Scientist: An arginine on one strand of the target, the bacterial small ribosomal subunit protein bS16, forms salt bridges with both a glutamate and an aspartate of the starting minibinder.

The target sequence is: MERIRLQRFGRCHQPFYAIVVANKKSKRDGKCIERLGYYNPFAAGSEKTINLNIERYQYWFEKGAQPSDKAKYLFKLAKKTLRTENESQ

The starting binder is: SEEEEREEIKDLIFYLRVILDDEIEFEDEEEFRYDLNMLKLSMRRFMRNHPRAARRLLRALIEELEEEEDEDKREVIEEVIEFVRDFIRRAAHQ

Backbone model:
Amino acid sequence: MERIRLQRFGRCHQPFYAIVVANKKSKRDGKCIERLGYYNPFAAGSEKTINLNIERYQYWFEKGAQPSDKAKYLFKLAKKTLRTENESQ
Amino acid sequence: SEEEEREEIKDLIFYLRVILDDEIEFEDEEEFRYDLNMLKLSMRRFMRNHPRAARRLLRALIEELEEEEDEDKREVIEEVIEFVRDFIRRAAHQ
């Protein structure tokens, strides 16, 4: 069964967490099925703290992929950010 | 605003929980320690920008500690708590 979860990604001294669809037993260095986005708590300059493809997340969720609690939180945060941007214009 | 401060605290706690999550595999201790130090820097920046909210951040961390049963995770949370306490103490002393 597929999962939607976070995975520590990036090289040394660069905390960066990919949001991925992966098999339940996949290891960190194993193949993921699809990369949906990222969470960068220390985004600098023009970088975003969160970038998530909402449509692909929903696609996999509807296919039965199980999101972790952290993926669920980031999904809600990504949706809130998009709504705020629309309201500000 | 107070609402924005509460949301930033939630985000900082979330990041702490990402670092402590068993599903997150760090390559080695150096990688883990680097991410934890970056969290501490974010907390320091928050407290510098929002001095009145620093005690609210501290209370949130104490609640995380009280709910945590894993001794290794508790040690990390205690380290973060001491970092925040040290900041508050130094800010009060000027």

What surrounds that arginine?

Colleague: All structures and binding outcomes here are computed predictions, not measurements. The arginine is target R8, paired with E31 and D35 on the binder's second helix. The binder's first helix lies against target Y17, Y39, F42 and Y73, and the loop between those helices reaches target R3, R28 and K70.

Scientist: The first trial is F14->L, in the binder's first helix, where the phenylalanine rests against target Y39, K70, Y73 and L74. Is it predicted to be affinity-enhancing, affinity-reducing or neutral?

Colleague: Affinity-reducing, in the prediction, so the starting design remains the incumbent, our best so far. No reliable bound arrangement emerges. Leucine is hydrophobic too, but probably cannot replace a broad, flat ring against the target's tyrosines.

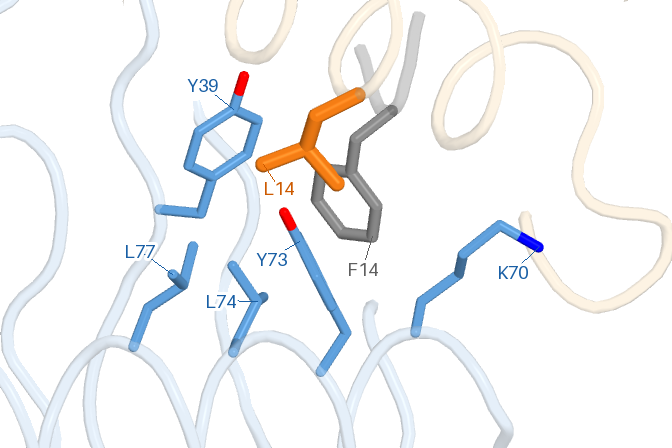
Binder F14->L beside target Y39, K70, Y73 and L74, with the old side chain gray, the new one orange and target residues blue. The close-ups each come from a single predicted structure, whose polar contacts are dashed; only those that persist from model to model count as bonds in the text.

Scientist: Next come Y15->H and E67->G. Binder Y15, in the first helix, touches target Y17, P41 and F42, while E67, in the third, has no lasting contact. Is predicted affinity enhanced over the incumbent?

Colleague: Yes, enhanced, and both substitutions carry forward. The histidine keeps target P41 and F42 but leaves Y17. These contacts don't explain the gain, and neither substitution can be credited alone.

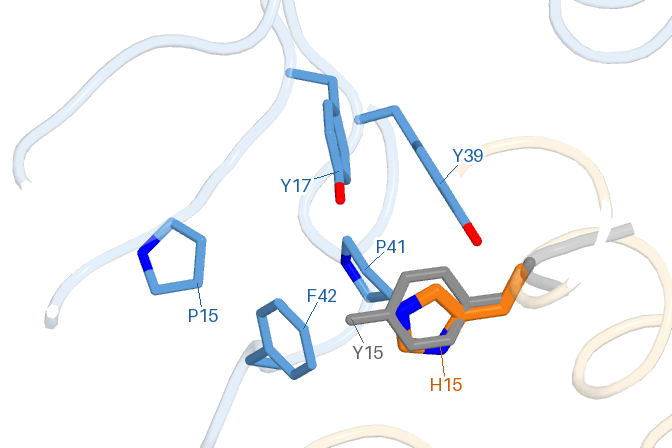
Binder Y15->H near target Y17, P41 and F42.

Scientist: On this new background, F14->L again replaces the ring lying against target Y39, K70, Y73 and L74. Tighter or looser binding?

Colleague: Much looser, as modelled, so F14 stays. The binder again cannot be placed with confidence, which suggests the same need for an aromatic ring.

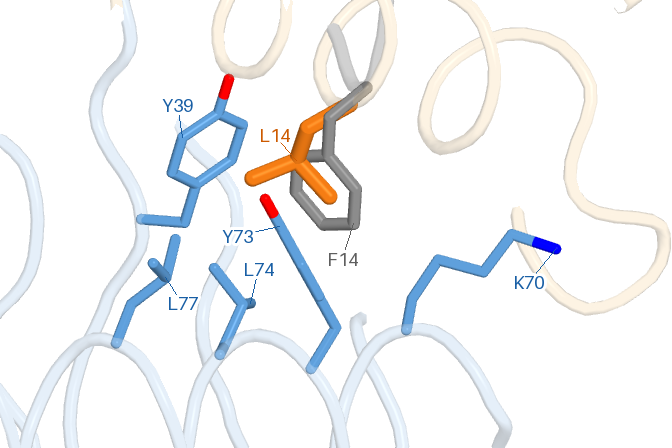
Binder F14->L among target Y39, K70, Y73, L74 and L77.

Scientist: H15->W replaces the histidine touching target P41 and F42. How would you classify its effect on affinity?

Colleague: Affinity-enhancing, by prediction, and W15 joins the incumbent. It keeps those contacts and adds target P15, which binder M38 now reaches too. The larger ring system probably covers this proline and phenylalanine surface more fully.

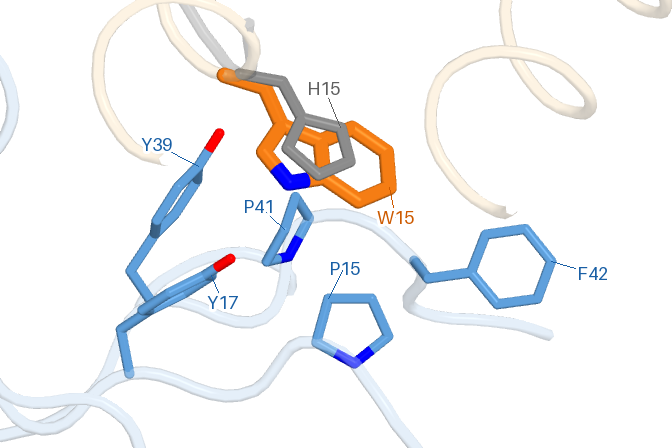
Binder H15->W beside target P15, P41 and F42.

Scientist: Now take W15->V with D35->F. The tryptophan covers target P15, P41 and F42. The aspartate pairs with target R8, touches P15 and hydrogen-bonds to Y17. Does affinity improve?

Colleague: No, predicted affinity is diminished, and the incumbent stands. Valine loses target P15, while phenylalanine lies against target R8, P15, Y17 and F42 without the aspartate's polar bonds. The binder's loop also trades contacts, losing its salt bridge to target R3 and backbone hydrogen bonds with R28, but gaining a salt bridge to R28. Either substitution could be responsible.

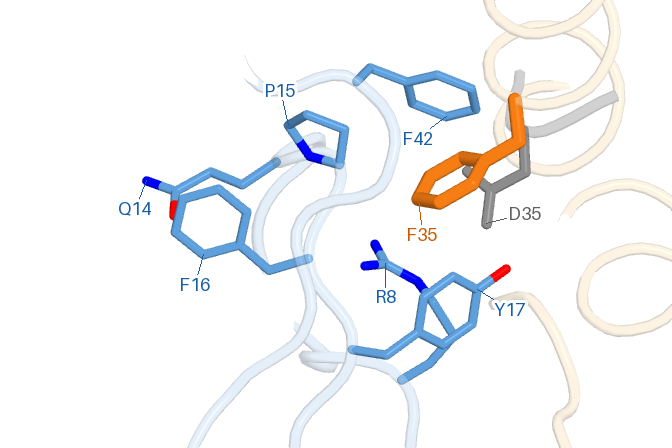
Binder D35->F near target R8, P15, Y17 and F42.

Scientist: Binder R17, in the first helix, only grazes target K70. Tighter or looser after R17->N?

Colleague: Neither, really, in the prediction, so the arginine stays. Asparagine also just brushes target K70, suggesting this position contributes little.

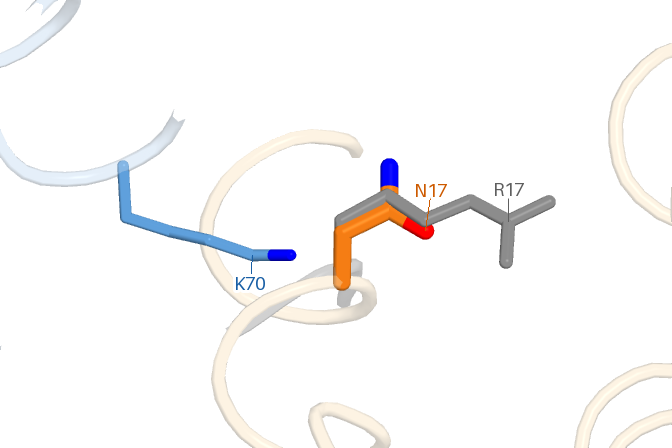
Binder R17->N beside target K70.

Scientist: F26->W and E27->T change the binder's loop, where F26 leans on target R8 and E27 skims target R11 and R28. Enhancing, reducing or neutral?

Colleague: Neutral for computed affinity, and neither is kept. Tryptophan still meets target R8, and threonine hardly reaches target G10 and R11. Either ring can plausibly lie against the arginine.

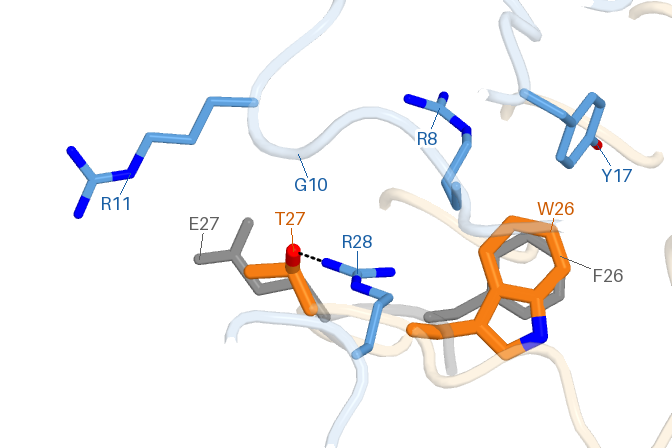
Binder F26->W and E27->T near target R8, G10, R11 and R28.

Scientist: The next trial pairs W15->F with E25->R. Binder W15 covers target P15, P41 and F42, and the loop's E25 lies against target R28, with hydrogen bonds involving both backbones. Is affinity enhanced over the incumbent?

Colleague: No, it is predicted to be diminished, so both are dropped. Phenylalanine misses target P15, the new arginine only skirts target R8 and R28, and binder E31 loses its salt bridge to R28 while picking up target C12. Reduced coverage and repulsion between positive charges may both contribute.

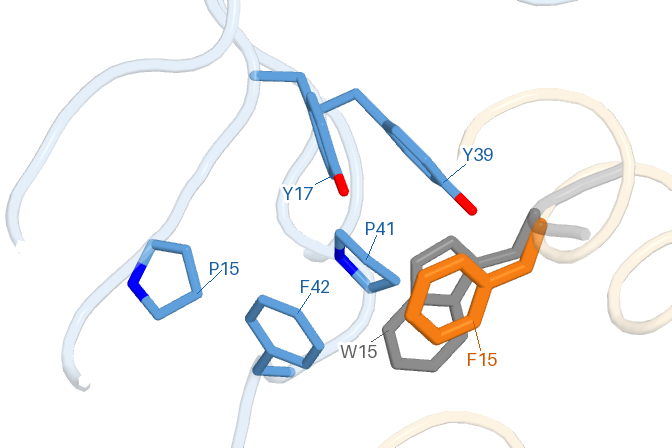
Binder W15->F beside target P15, P41 and F42.

Scientist: W15->R and D35->Y replace the ring on target P15, P41 and F42 and the carboxylate bonded to target R8 and Y17. Tighter or looser?

Colleague: Far looser, by prediction, and the incumbent is unchanged. There is no trustworthy complex to inspect. Putting a charge on a nonpolar patch while removing a partner of target R8 could be doubly costly.

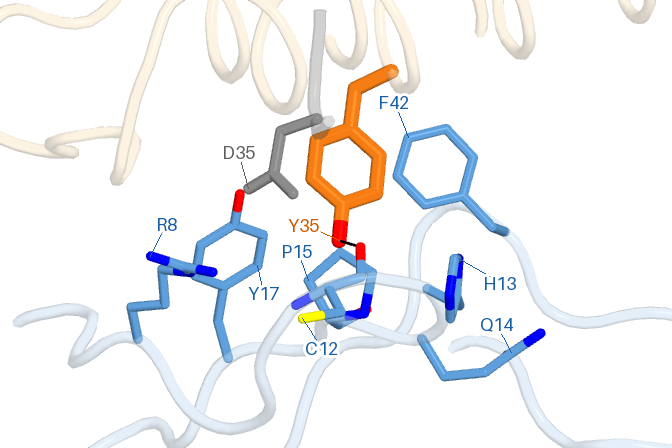
Binder D35->Y near target R8, P15, Y17 and F42.

Scientist: Classify F14->T with Y34->E. Binder F14 sits against target Y39, K70, Y73 and L74, and Y34, in the binder's second helix, against target H13.

Colleague: Strongly affinity-reducing, as computed, so neither is adopted. No dependable binding mode appears. Losing F14 fits the leucine results, though removing the Y34 ring may add to the damage.

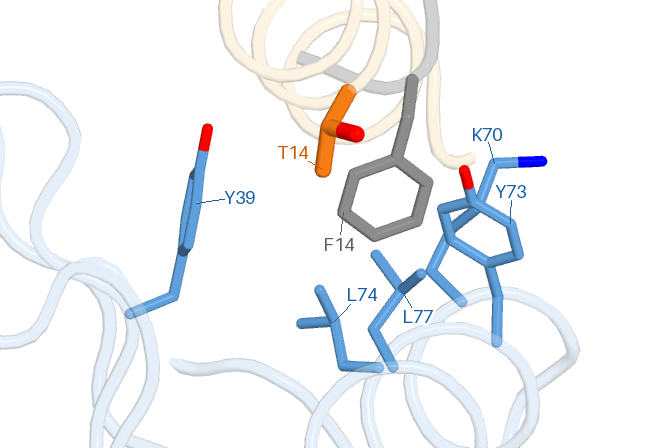
Binder F14->T among target Y39, K70, Y73 and L74.

Scientist: In the binder's loop, D21 forms a salt bridge with target K70, while E27 lightly brushes target R11 and R28. Does D21->H with E27->N enhance affinity?

Colleague: No, predicted affinity is greatly diminished, and the incumbent holds. The variant's placement is uncertain. I suspect the loss of the charge facing target K70, since binder position 27 tolerates threonine in another pairing, but this trial doesn't separate the substitutions.

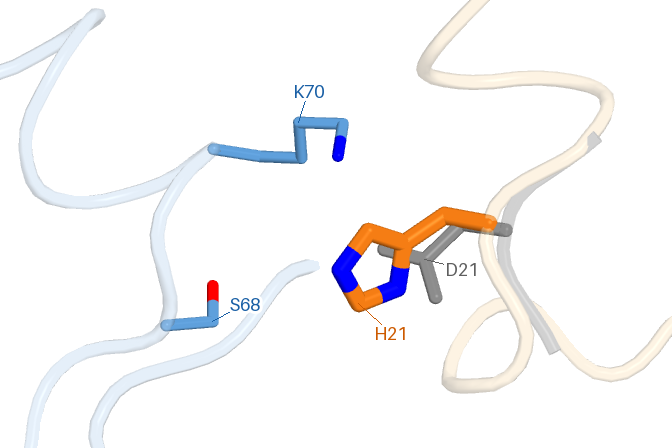
Binder D21->H beside target S68 and K70.

Scientist: Binder L36, in the second helix, makes no consistent target contact. Tighter or looser after L36->V?

Colleague: Neither, as modelled, so leucine stays. Valine makes no consistent contact either, and binder I24 loses touch with target Y17 at no evident cost.

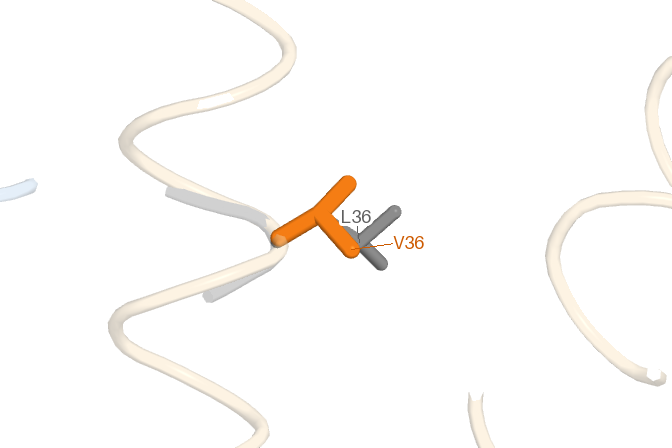
Binder L36->V, with no target residue close enough to draw.

Scientist: K10->S changes a lysine in the binder's first helix that scarcely reaches target Y73. Which class is that?

Colleague: Neutral in predicted affinity, and it is not carried forward. Serine has the same glancing contact, so this position seems peripheral.

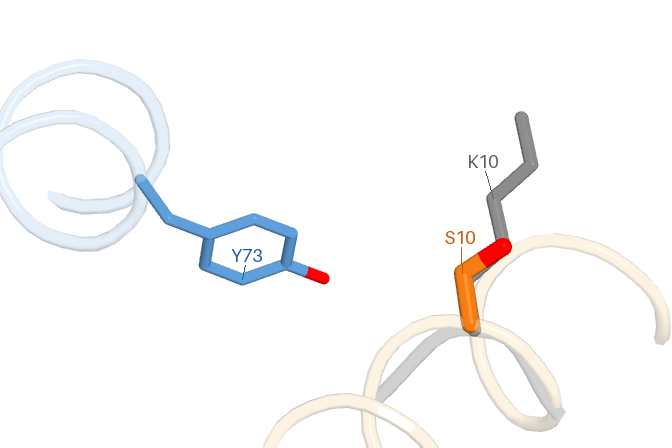
Binder K10->S near target Y73.

Scientist: Now consider I24->M with E31->Y. The binder loop's I24 rests on target L6 and Y17, and E31 forms salt bridges with target R8 and R28. Is affinity enhanced?

Colleague: Yes, enhanced in the prediction, making this the incumbent. Methionine keeps target L6 and Y17 and adds Q7 and R8, while tyrosine lies against target R8, R11 and C12. Binder E23 gains a backbone hydrogen bond to target R5, and W15 hydrogen-bonds to target Y17 but leaves P15. Binder E7 loses a salt bridge to target K80, and E25 a backbone hydrogen bond to target R28. Broader packing may outweigh the lost polar bonds, but the credit belongs to the pair.

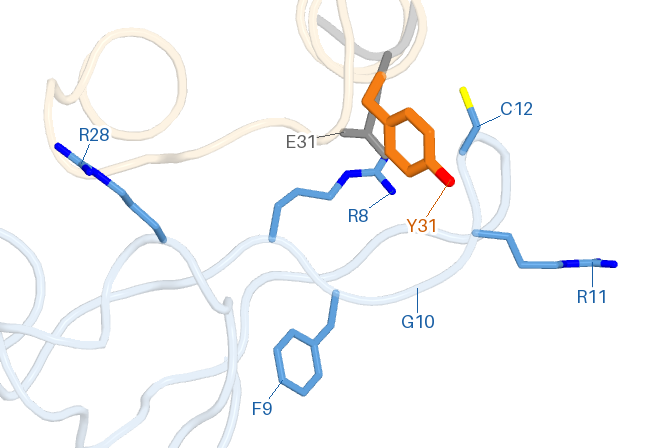
Binder E31->Y near target R8, R11, C12 and R28.

Scientist: D11->G comes with Y31->E. Binder D11, in the first helix, only grazes target Y39 and Y73, and Y31 contacts target R8, R11 and C12. Tighter or looser?

Colleague: Neither, really, by prediction, so D11 and Y31 remain. Glutamate restores the salt bridges to target R8 and R28, while the binder's loop regains contacts with R28 and gives up target R5 and Q7. Position 31 seems to work either way. That hints that M24 drives the previous gain, although the accompanying glycine prevents a clean comparison.

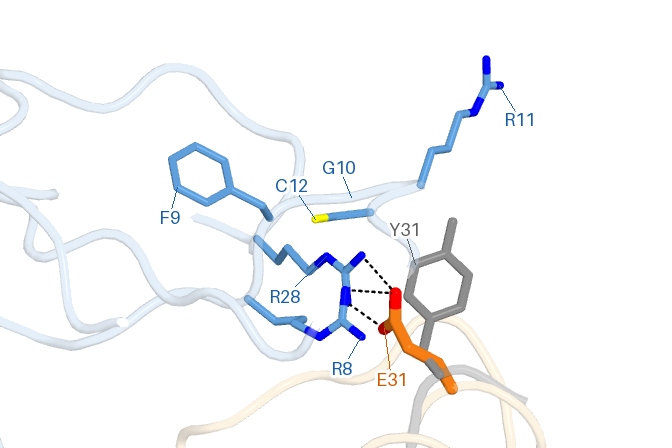
Binder Y31->E near target R8, R11, C12 and R28.

Scientist: How do you classify F26->Y with L36->V? Binder F26 leans on target R8, and L36 has no stable contact.

Colleague: Affinity-reducing, as computed, and both are left out. Tyrosine still meets target R8, and binder D35 shifts from target F42 to P15, which W15 also regains. Valine alone is neutral on an earlier incumbent, so the added hydroxyl is a suspect, but the contacts don't explain the loss.

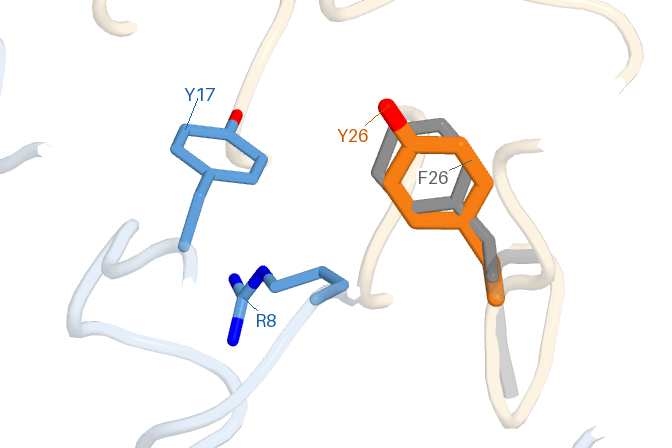
Binder F26->Y beside target R8 and Y17.

Scientist: Which design comes out best overall?

Colleague: The one carrying Y15->W, I24->M, E31->Y and E67->G. It is predicted to bind far better than the start, with a confidently modelled interface.

Its sequence is: SEEEEREEIKDLIFWLRVILDDEMEFEDEEYFRYDLNMLKLSMRRFMRNHPRAARRLLRALIEELEGEEDEDKREVIEEVIEFVRDFIRRAAHQ

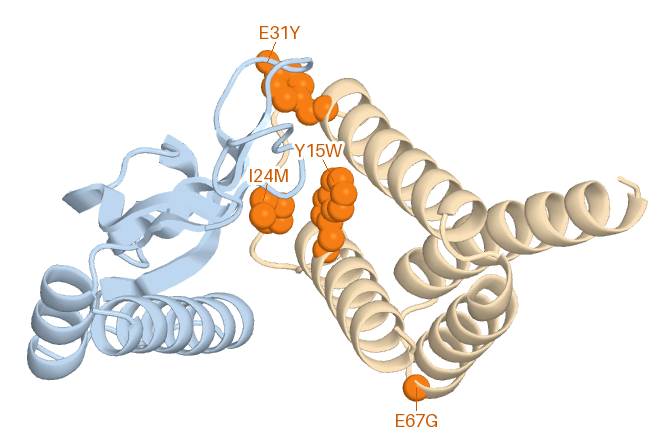
The final complex, with the target pale blue, the binder pale orange and side chains that differ from the start as orange spheres.

Scientist: So what does this target want from a binder?

Colleague: The predictions favor neighboring aromatics on the binder's first helix: F14 against target Y39, K70, Y73 and L74, and W15 over target P41 and F42. Single substitutions support both. Paired substitutions suggest, less firmly, keeping the carboxylates of binder D21 opposite target K70 and D35 opposite target R8 and Y17, with a flexible hydrophobic M24 along the target strand from L6 to R8. Binder position 31 appears to accept tyrosine or glutamate, and position 26 phenylalanine or tryptophan, while peripheral positions 10 and 17 tolerate the small polar residues tried.

The predictions disfavor variants that remove the ring at binder position 14, shrink W15, replace D21 or D35 with rings, or bring arginine to position 15 or 25, where it would face a nonpolar patch or the target's own arginines.